User: A tyrosine on a strand of the GTP-binding protein Era, from Pseudomonadota, sits in a site that mixes nonpolar and charged residues. What does this surface want from a 94-residue minibinder?

Target: MRLKSEIWVKAYVRRLASAGQQAYVVRHGDDDAGAIYIRINLLDGTSCLFGPAPASLSGAETDRRWVGHFKGEARADMEVDASLEREARTDPDLWIVEVESRNGAHGLEGWLTDA

Starting binder: MEEYIEPALAQQRREEGLSDAEVRFRREVLQASRPAFPRIERAGLDDPDDIAHELYKAYERQKNADGDSLETVRKVLRVLRRFGVFVLAQRAAQ

Folding the sequences together gives this model.
Amino acid sequence: MRLKSEIWVKAYVRRLASAGQQAYVVRHGDDDAGAIYIRINLLDGTSCLFGPAPASLSGAETDRRWVGHFKGEARADMEVDASLEREARTDPDLWIVEVESRNGAHGLEGWLTDA
Amino acid sequence: MEEYIEPALAQQRREEGLSDAEVRFRREVLQASRPAFPRIERAGLDDPDDIAHELYKAYERQKNADGDSLETVRKVLRVLRRFGVFVLAQRAAQ
């Protein structure tokens, strides 16, 4: 059974906290199926952004997968903010989670598709 | 929960080296979120993001902030979440 978005987000934030990383919910989306965007704040004025991968990327797909926006590259915080605002205007049910990570560690490695 | 506002700000000032203006901003954010305090206490919320969400809804209403930029929203939520963490930590120590 696929985890509800709220449960996934809470588990992710708690797992990062137990590893000593700060993560928090910037935008609370739909509890059941809201798309989850993850922003990695590198604390140098730039961030990476991960968004949900299309469900049809493989026939044996697991519950949830993420893909890096901007070809996986870090972009200026203001550019990432503008991108997320545009996404939220199109999909008001989305979640935004921010992870503060100087070294870029984010804990998504097992869920990524196409870096 | 109101009794935790000034102690939480003192901790944040100490830990982050905040200026007077930054402390004043955070105080204003916490004060605007006060209408949510009774709901949070009655519901027994124990997750800092759930607490921050309720605090933000009260803040948004008090400040008419529904059109604020994501950058501003992120700044406010960081303040509210840290307050929630502080409150939970204080209650666990009692």

Model: All structures and binding changes here come from computational prediction, with nothing measured at the bench. Each step compares one binder substitution with the incumbent, the best design so far.

User: Does D49L, in helix 3, bind more tightly or more loosely?

Model: Neither; it is predicted to bind about as well. Leucine trades a hydrogen bond to the target's V25 backbone for added packing against K10 and V13. The effects may cancel, and D49 stays.

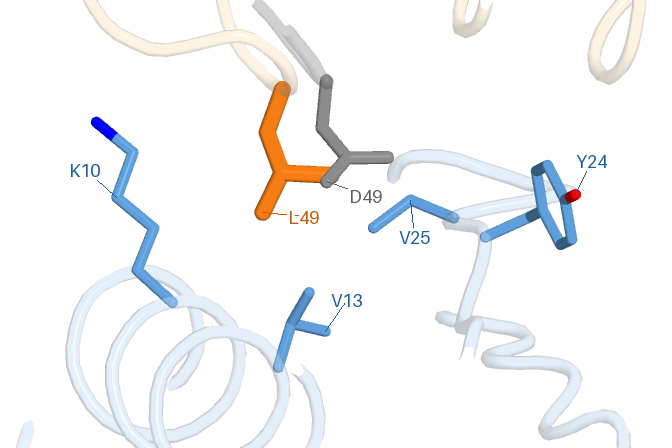
D49L near target K10, V13, Y24 and V25, with the old side chain gray, the new orange and target residues blue. Only one of the repeated predictions is pictured each time, with dashes for its possible hydrogen bonds; only those that persist from model to model count as bonds in the text.

User: How does H53Q, in the same helix, fare?

Model: It fares worse in the prediction. Histidine rests against target H28, while the glutamine variant has no reliably placed complex to explain the loss.

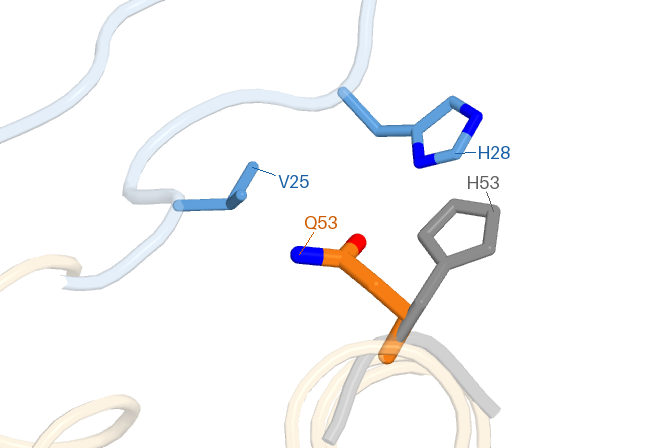
H53Q beside target V25 and H28.

User: Does D47G raise, lower or preserve binding?

Model: It lowers predicted binding. This loop aspartate forms a salt bridge with target R14, which glycine cannot do. That may be the cost, though the variant's placement is uncertain.

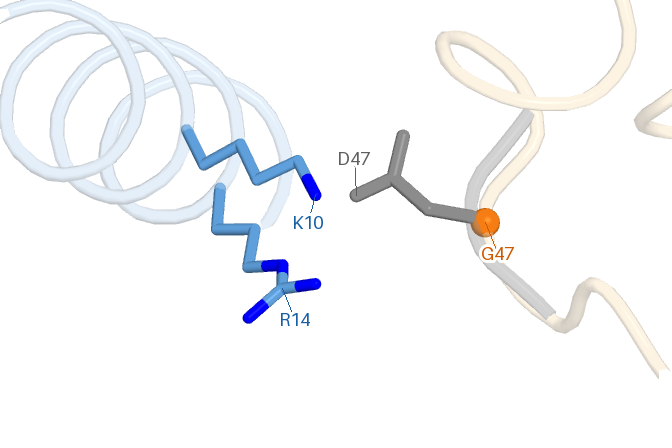
D47G overlaid on the earlier pose, near target K10 and R14.

User: Would D49N bind better or worse?

Model: About the same, as modelled, so D49 remains. Asparagine keeps the contacts with target V25 and adds a hydrogen bond to the A23 backbone, as does binder R81, without evident benefit.

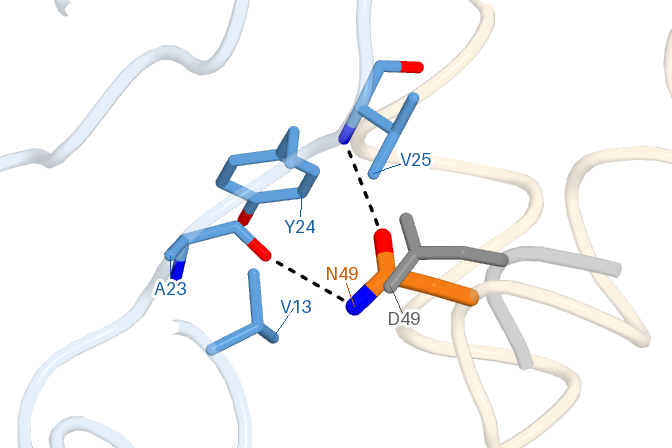
D49N with target V13, A23, Y24 and V25.

User: How does binding shift, if at all, with H53R?

Model: Predicted binding shifts sharply upward, making this the incumbent. Arginine keeps histidine's packing against target H28 and adds a hydrogen bond to it, plausibly through its longer reach. Binder E71 also loses a close like-charge contact with target D81.

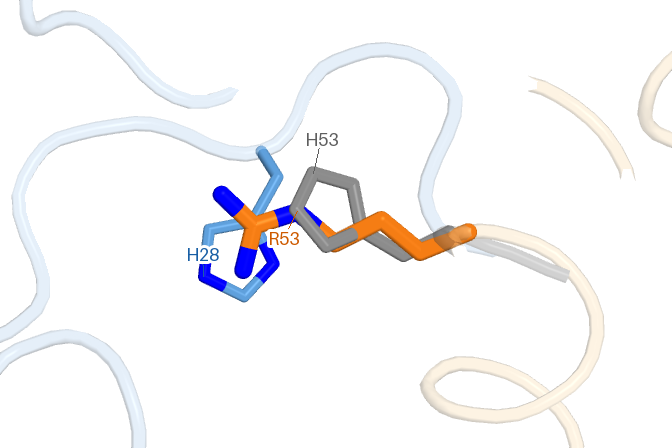
H53R beside target H28.

User: Is binding tighter or looser with L70G, in helix 4?

Model: Far looser, by prediction. Leucine nestles against target D81, L84, E85 and I96, and its backbone hydrogen-bonds to E85. Glycine holds no lasting contact, and its flexibility may also weaken the helix.

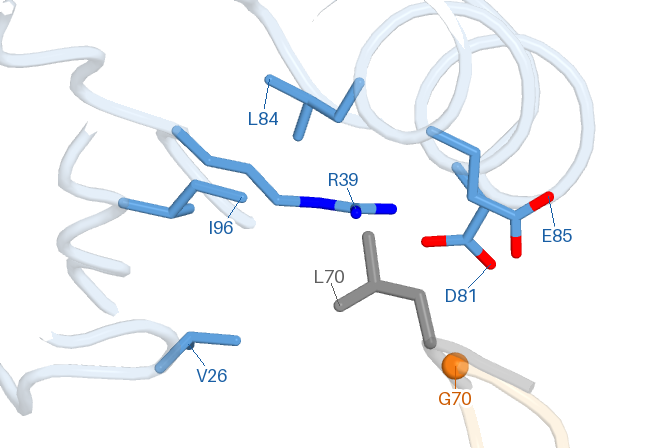
L70G facing target D81, L84, E85 and I96.

User: How does R74N, one turn along, compare with the incumbent?

Model: It is predicted to fare much worse. Although close to the target's positive R39, arginine packs against it and V26 and forms salt bridges with D81 and E98. Short, neutral asparagine cannot replace those bridges, a likely cause, though its binding geometry is unresolved.

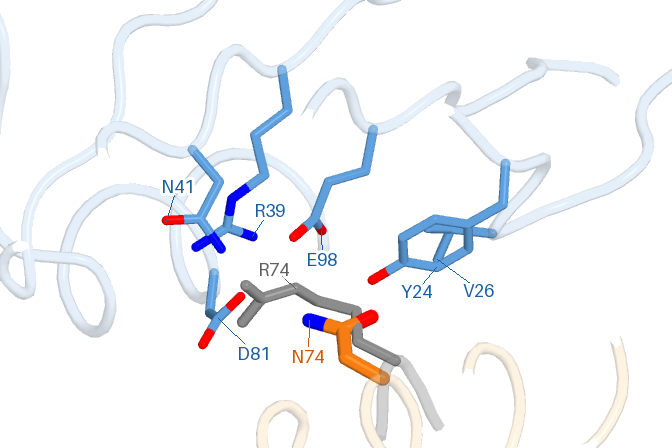
R74N overlaid on the earlier pose, near target V26, R39, D81 and E98.

User: What does R53T do to binding?

Model: It greatly lowers computed binding. The model cannot place this variant with confidence, but threonine is probably too short to reproduce arginine's packing and hydrogen bond with target H28.

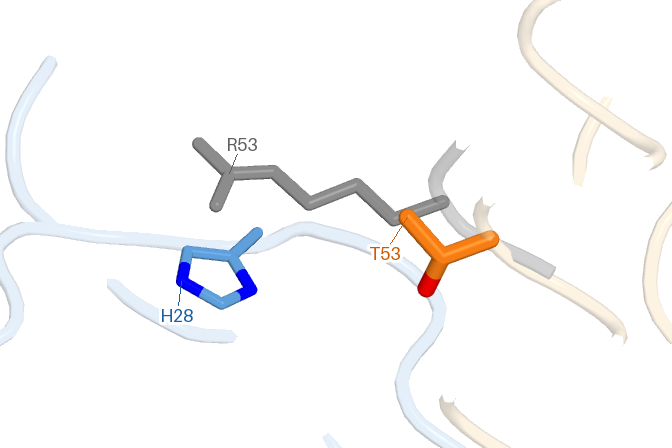
R53T beside target H28.

User: Would R81F, in helix 4, be better or worse?

Model: Far better in the prediction, and it joins R53 in the incumbent. Arginine lies against target Y24, the strand tyrosine, and hydrogen-bonds to the A23 backbone. Phenylalanine gives up that bond but covers both Y24 and Q22, while binder D49 now also meets Y24. A flat ring seems to suit this patch.

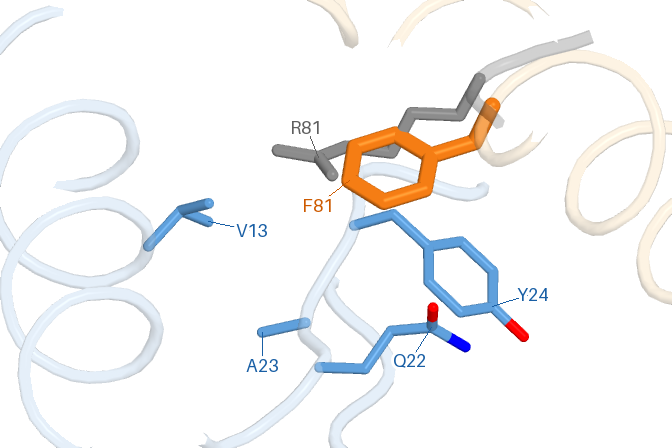
R81F with target V13, Q22, A23 and Y24.

User: Does L70I tighten or loosen binding?

Model: It loosens modelled binding. Isoleucine keeps the contacts with target D81, L84 and E85 but misses I96, suggesting that side-chain shape matters as well as hydrophobicity.

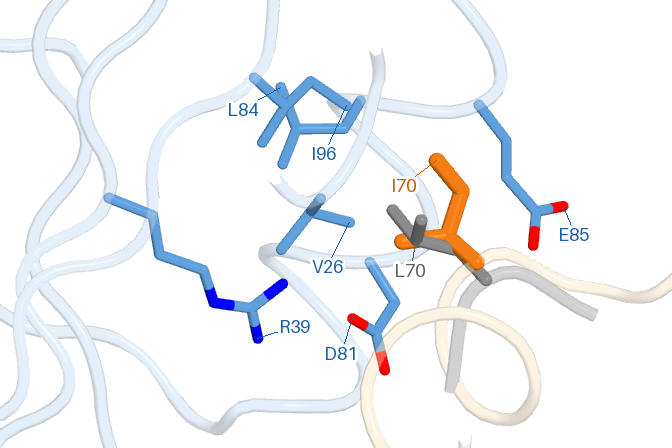
L70I facing target D81, L84, E85 and I96.

User: How does D50T, in helix 3, fare?

Model: Worse, according to the prediction. Aspartate pairs with target K10, whereas neutral threonine finds no steady partner, so the lost salt bridge probably matters.

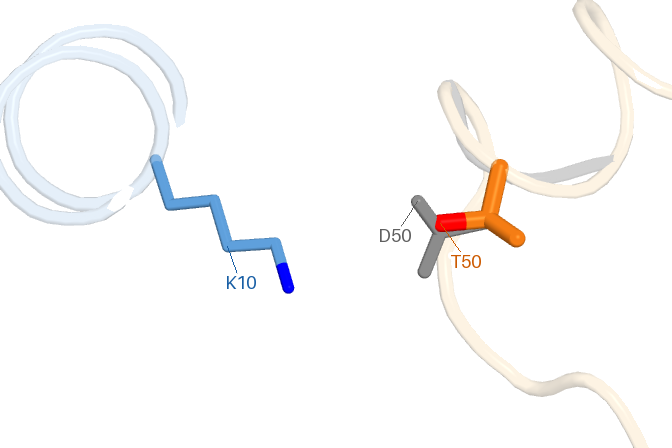
D50T beside target K10.

User: Does L70N raise, lower or preserve binding?

Model: It lowers expected binding steeply. No dependable arrangement emerges, but a polar amide is presumably a poor replacement for leucine against the target's nonpolar L84 and I96.

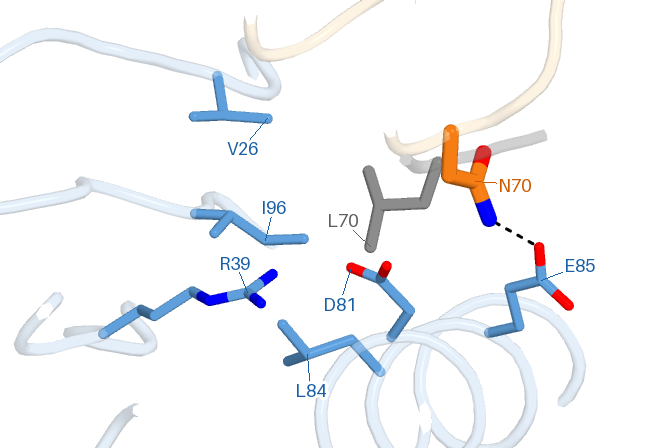
L70N facing target D81, L84, E85 and I96.

User: Would S69R bind better or worse?

Model: Neither; the prediction is about level, so S69 stays. This loop serine only grazes target E85, and arginine makes a salt bridge with it. The cost of ordering a flexible side chain may offset the attraction.

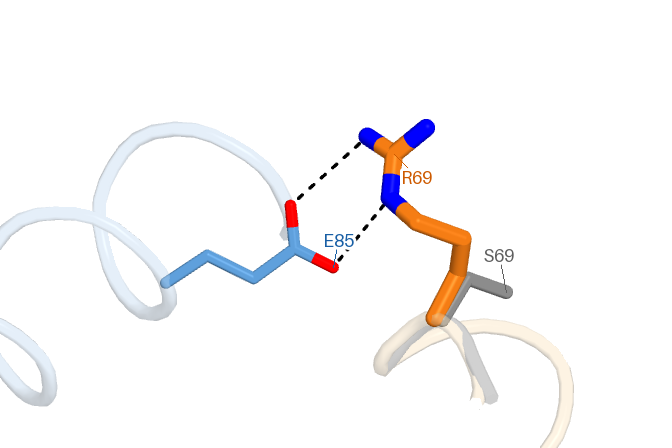
S69R beside target E85.

User: Does binding shift with L77V, in helix 4?

Model: It shifts upward in the model, and V77 enters the incumbent. Leucine presses against target V26, while the smaller valine only brushes Y24, V25 and V26. The contacts do not explain the gain.

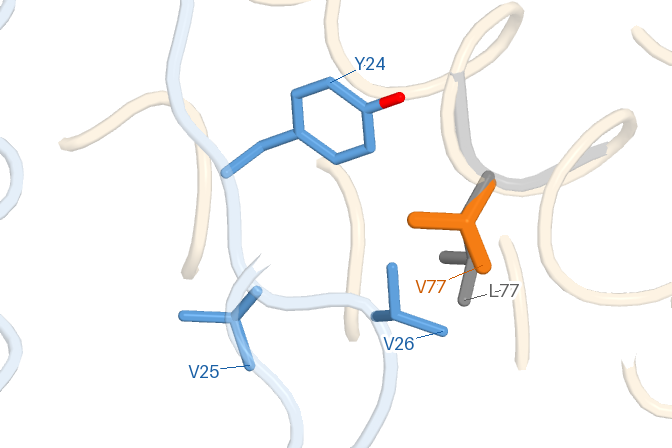
L77V near target Y24, V25 and V26.

User: Does V77N hold the target more tightly or more loosely?

Model: More loosely, as computed. Asparagine goes beyond valine's light touch, packing against target V26 and hydrogen-bonding to its backbone, but binder D49 loses its packing on target Y24 and V25. The new bond may come at the expense of the neighbouring fit.

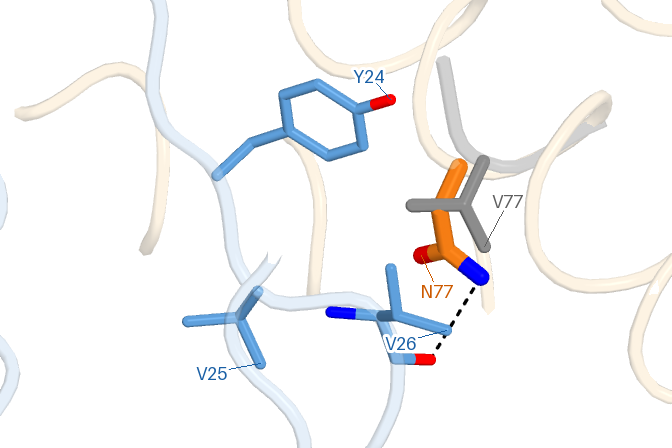
V77N near target Y24, V25 and V26.

User: How does F81L fare against the incumbent?

Model: It is predicted to fare far worse. Leucine still meets target Y24 but loses Q22, which suggests that the breadth of the ring counts here.

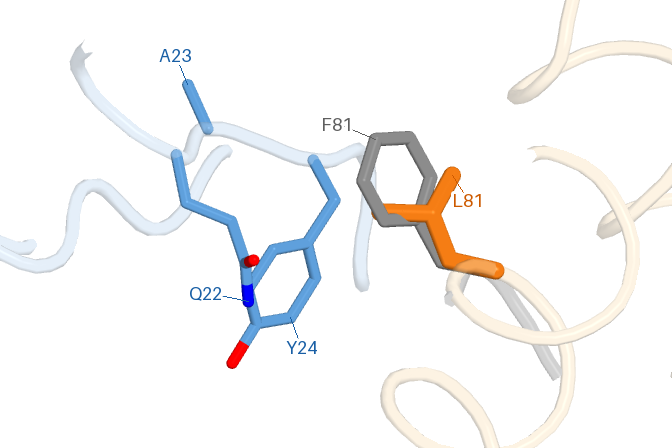
F81L with target Q22, A23 and Y24.

User: What effect does S33A, in helix 2, have on binding?

Model: It preserves predicted binding, and the incumbent stands. Neither serine nor alanine makes sustained contact with the target.

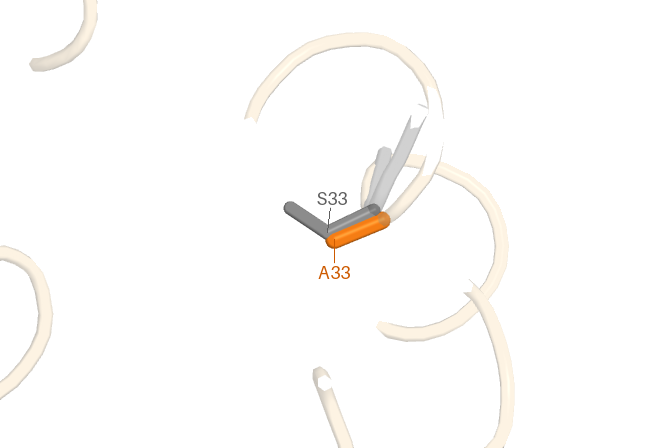
S33A, with no target residue close enough to draw.

User: Which design ranks best overall?

Model: The one carrying H53R, L77V and R81F. It is predicted to bind far better than the start, with a confidently modelled interface.

Its sequence: MEEYIEPALAQQRREEGLSDAEVRFRREVLQASRPAFPRIERAGLDDPDDIARELYKAYERQKNADGDSLETVRKVVRVLFRFGVFVLAQRAAQ

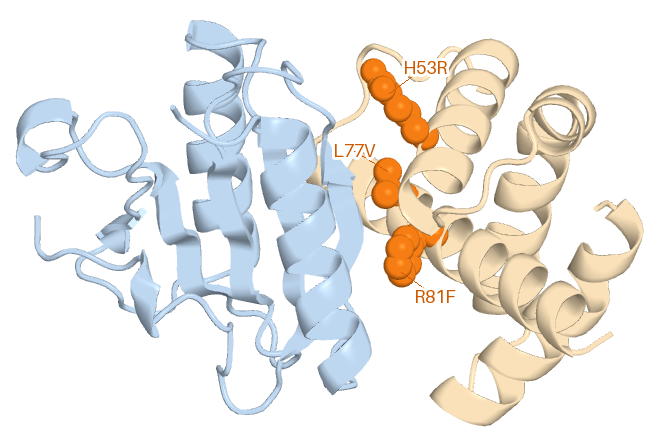
The whole final complex, with the target pale blue, the binder pale orange and side chains that differ from the start as orange spheres.

User: So what does Era want from a binder?

Model: Along binder helix 4, the predictions favor leucine at 70, reaching target L84 and I96; arginine at 74, bridging target D81 and E98; and phenylalanine at 81, spanning target Q22 and Y24. At binder position 77, small nonpolar valine does better than leucine or asparagine.

Around helix 3, they favor arginine at 53, hydrogen-bonded to target H28, and aspartates at 47 and 50, facing the target's positive R14 and K10. Binder positions 33, 49 and 69 tolerate the alternatives tried.

The predictions argue against removing the charges at binder positions 47, 50 and 74, shortening the side chain at 53, putting glycine, isoleucine or asparagine at 70, or giving up the ring at 81. An extra hydrogen bond or salt bridge does not reliably improve predicted binding, so each is best judged together with the packing around it.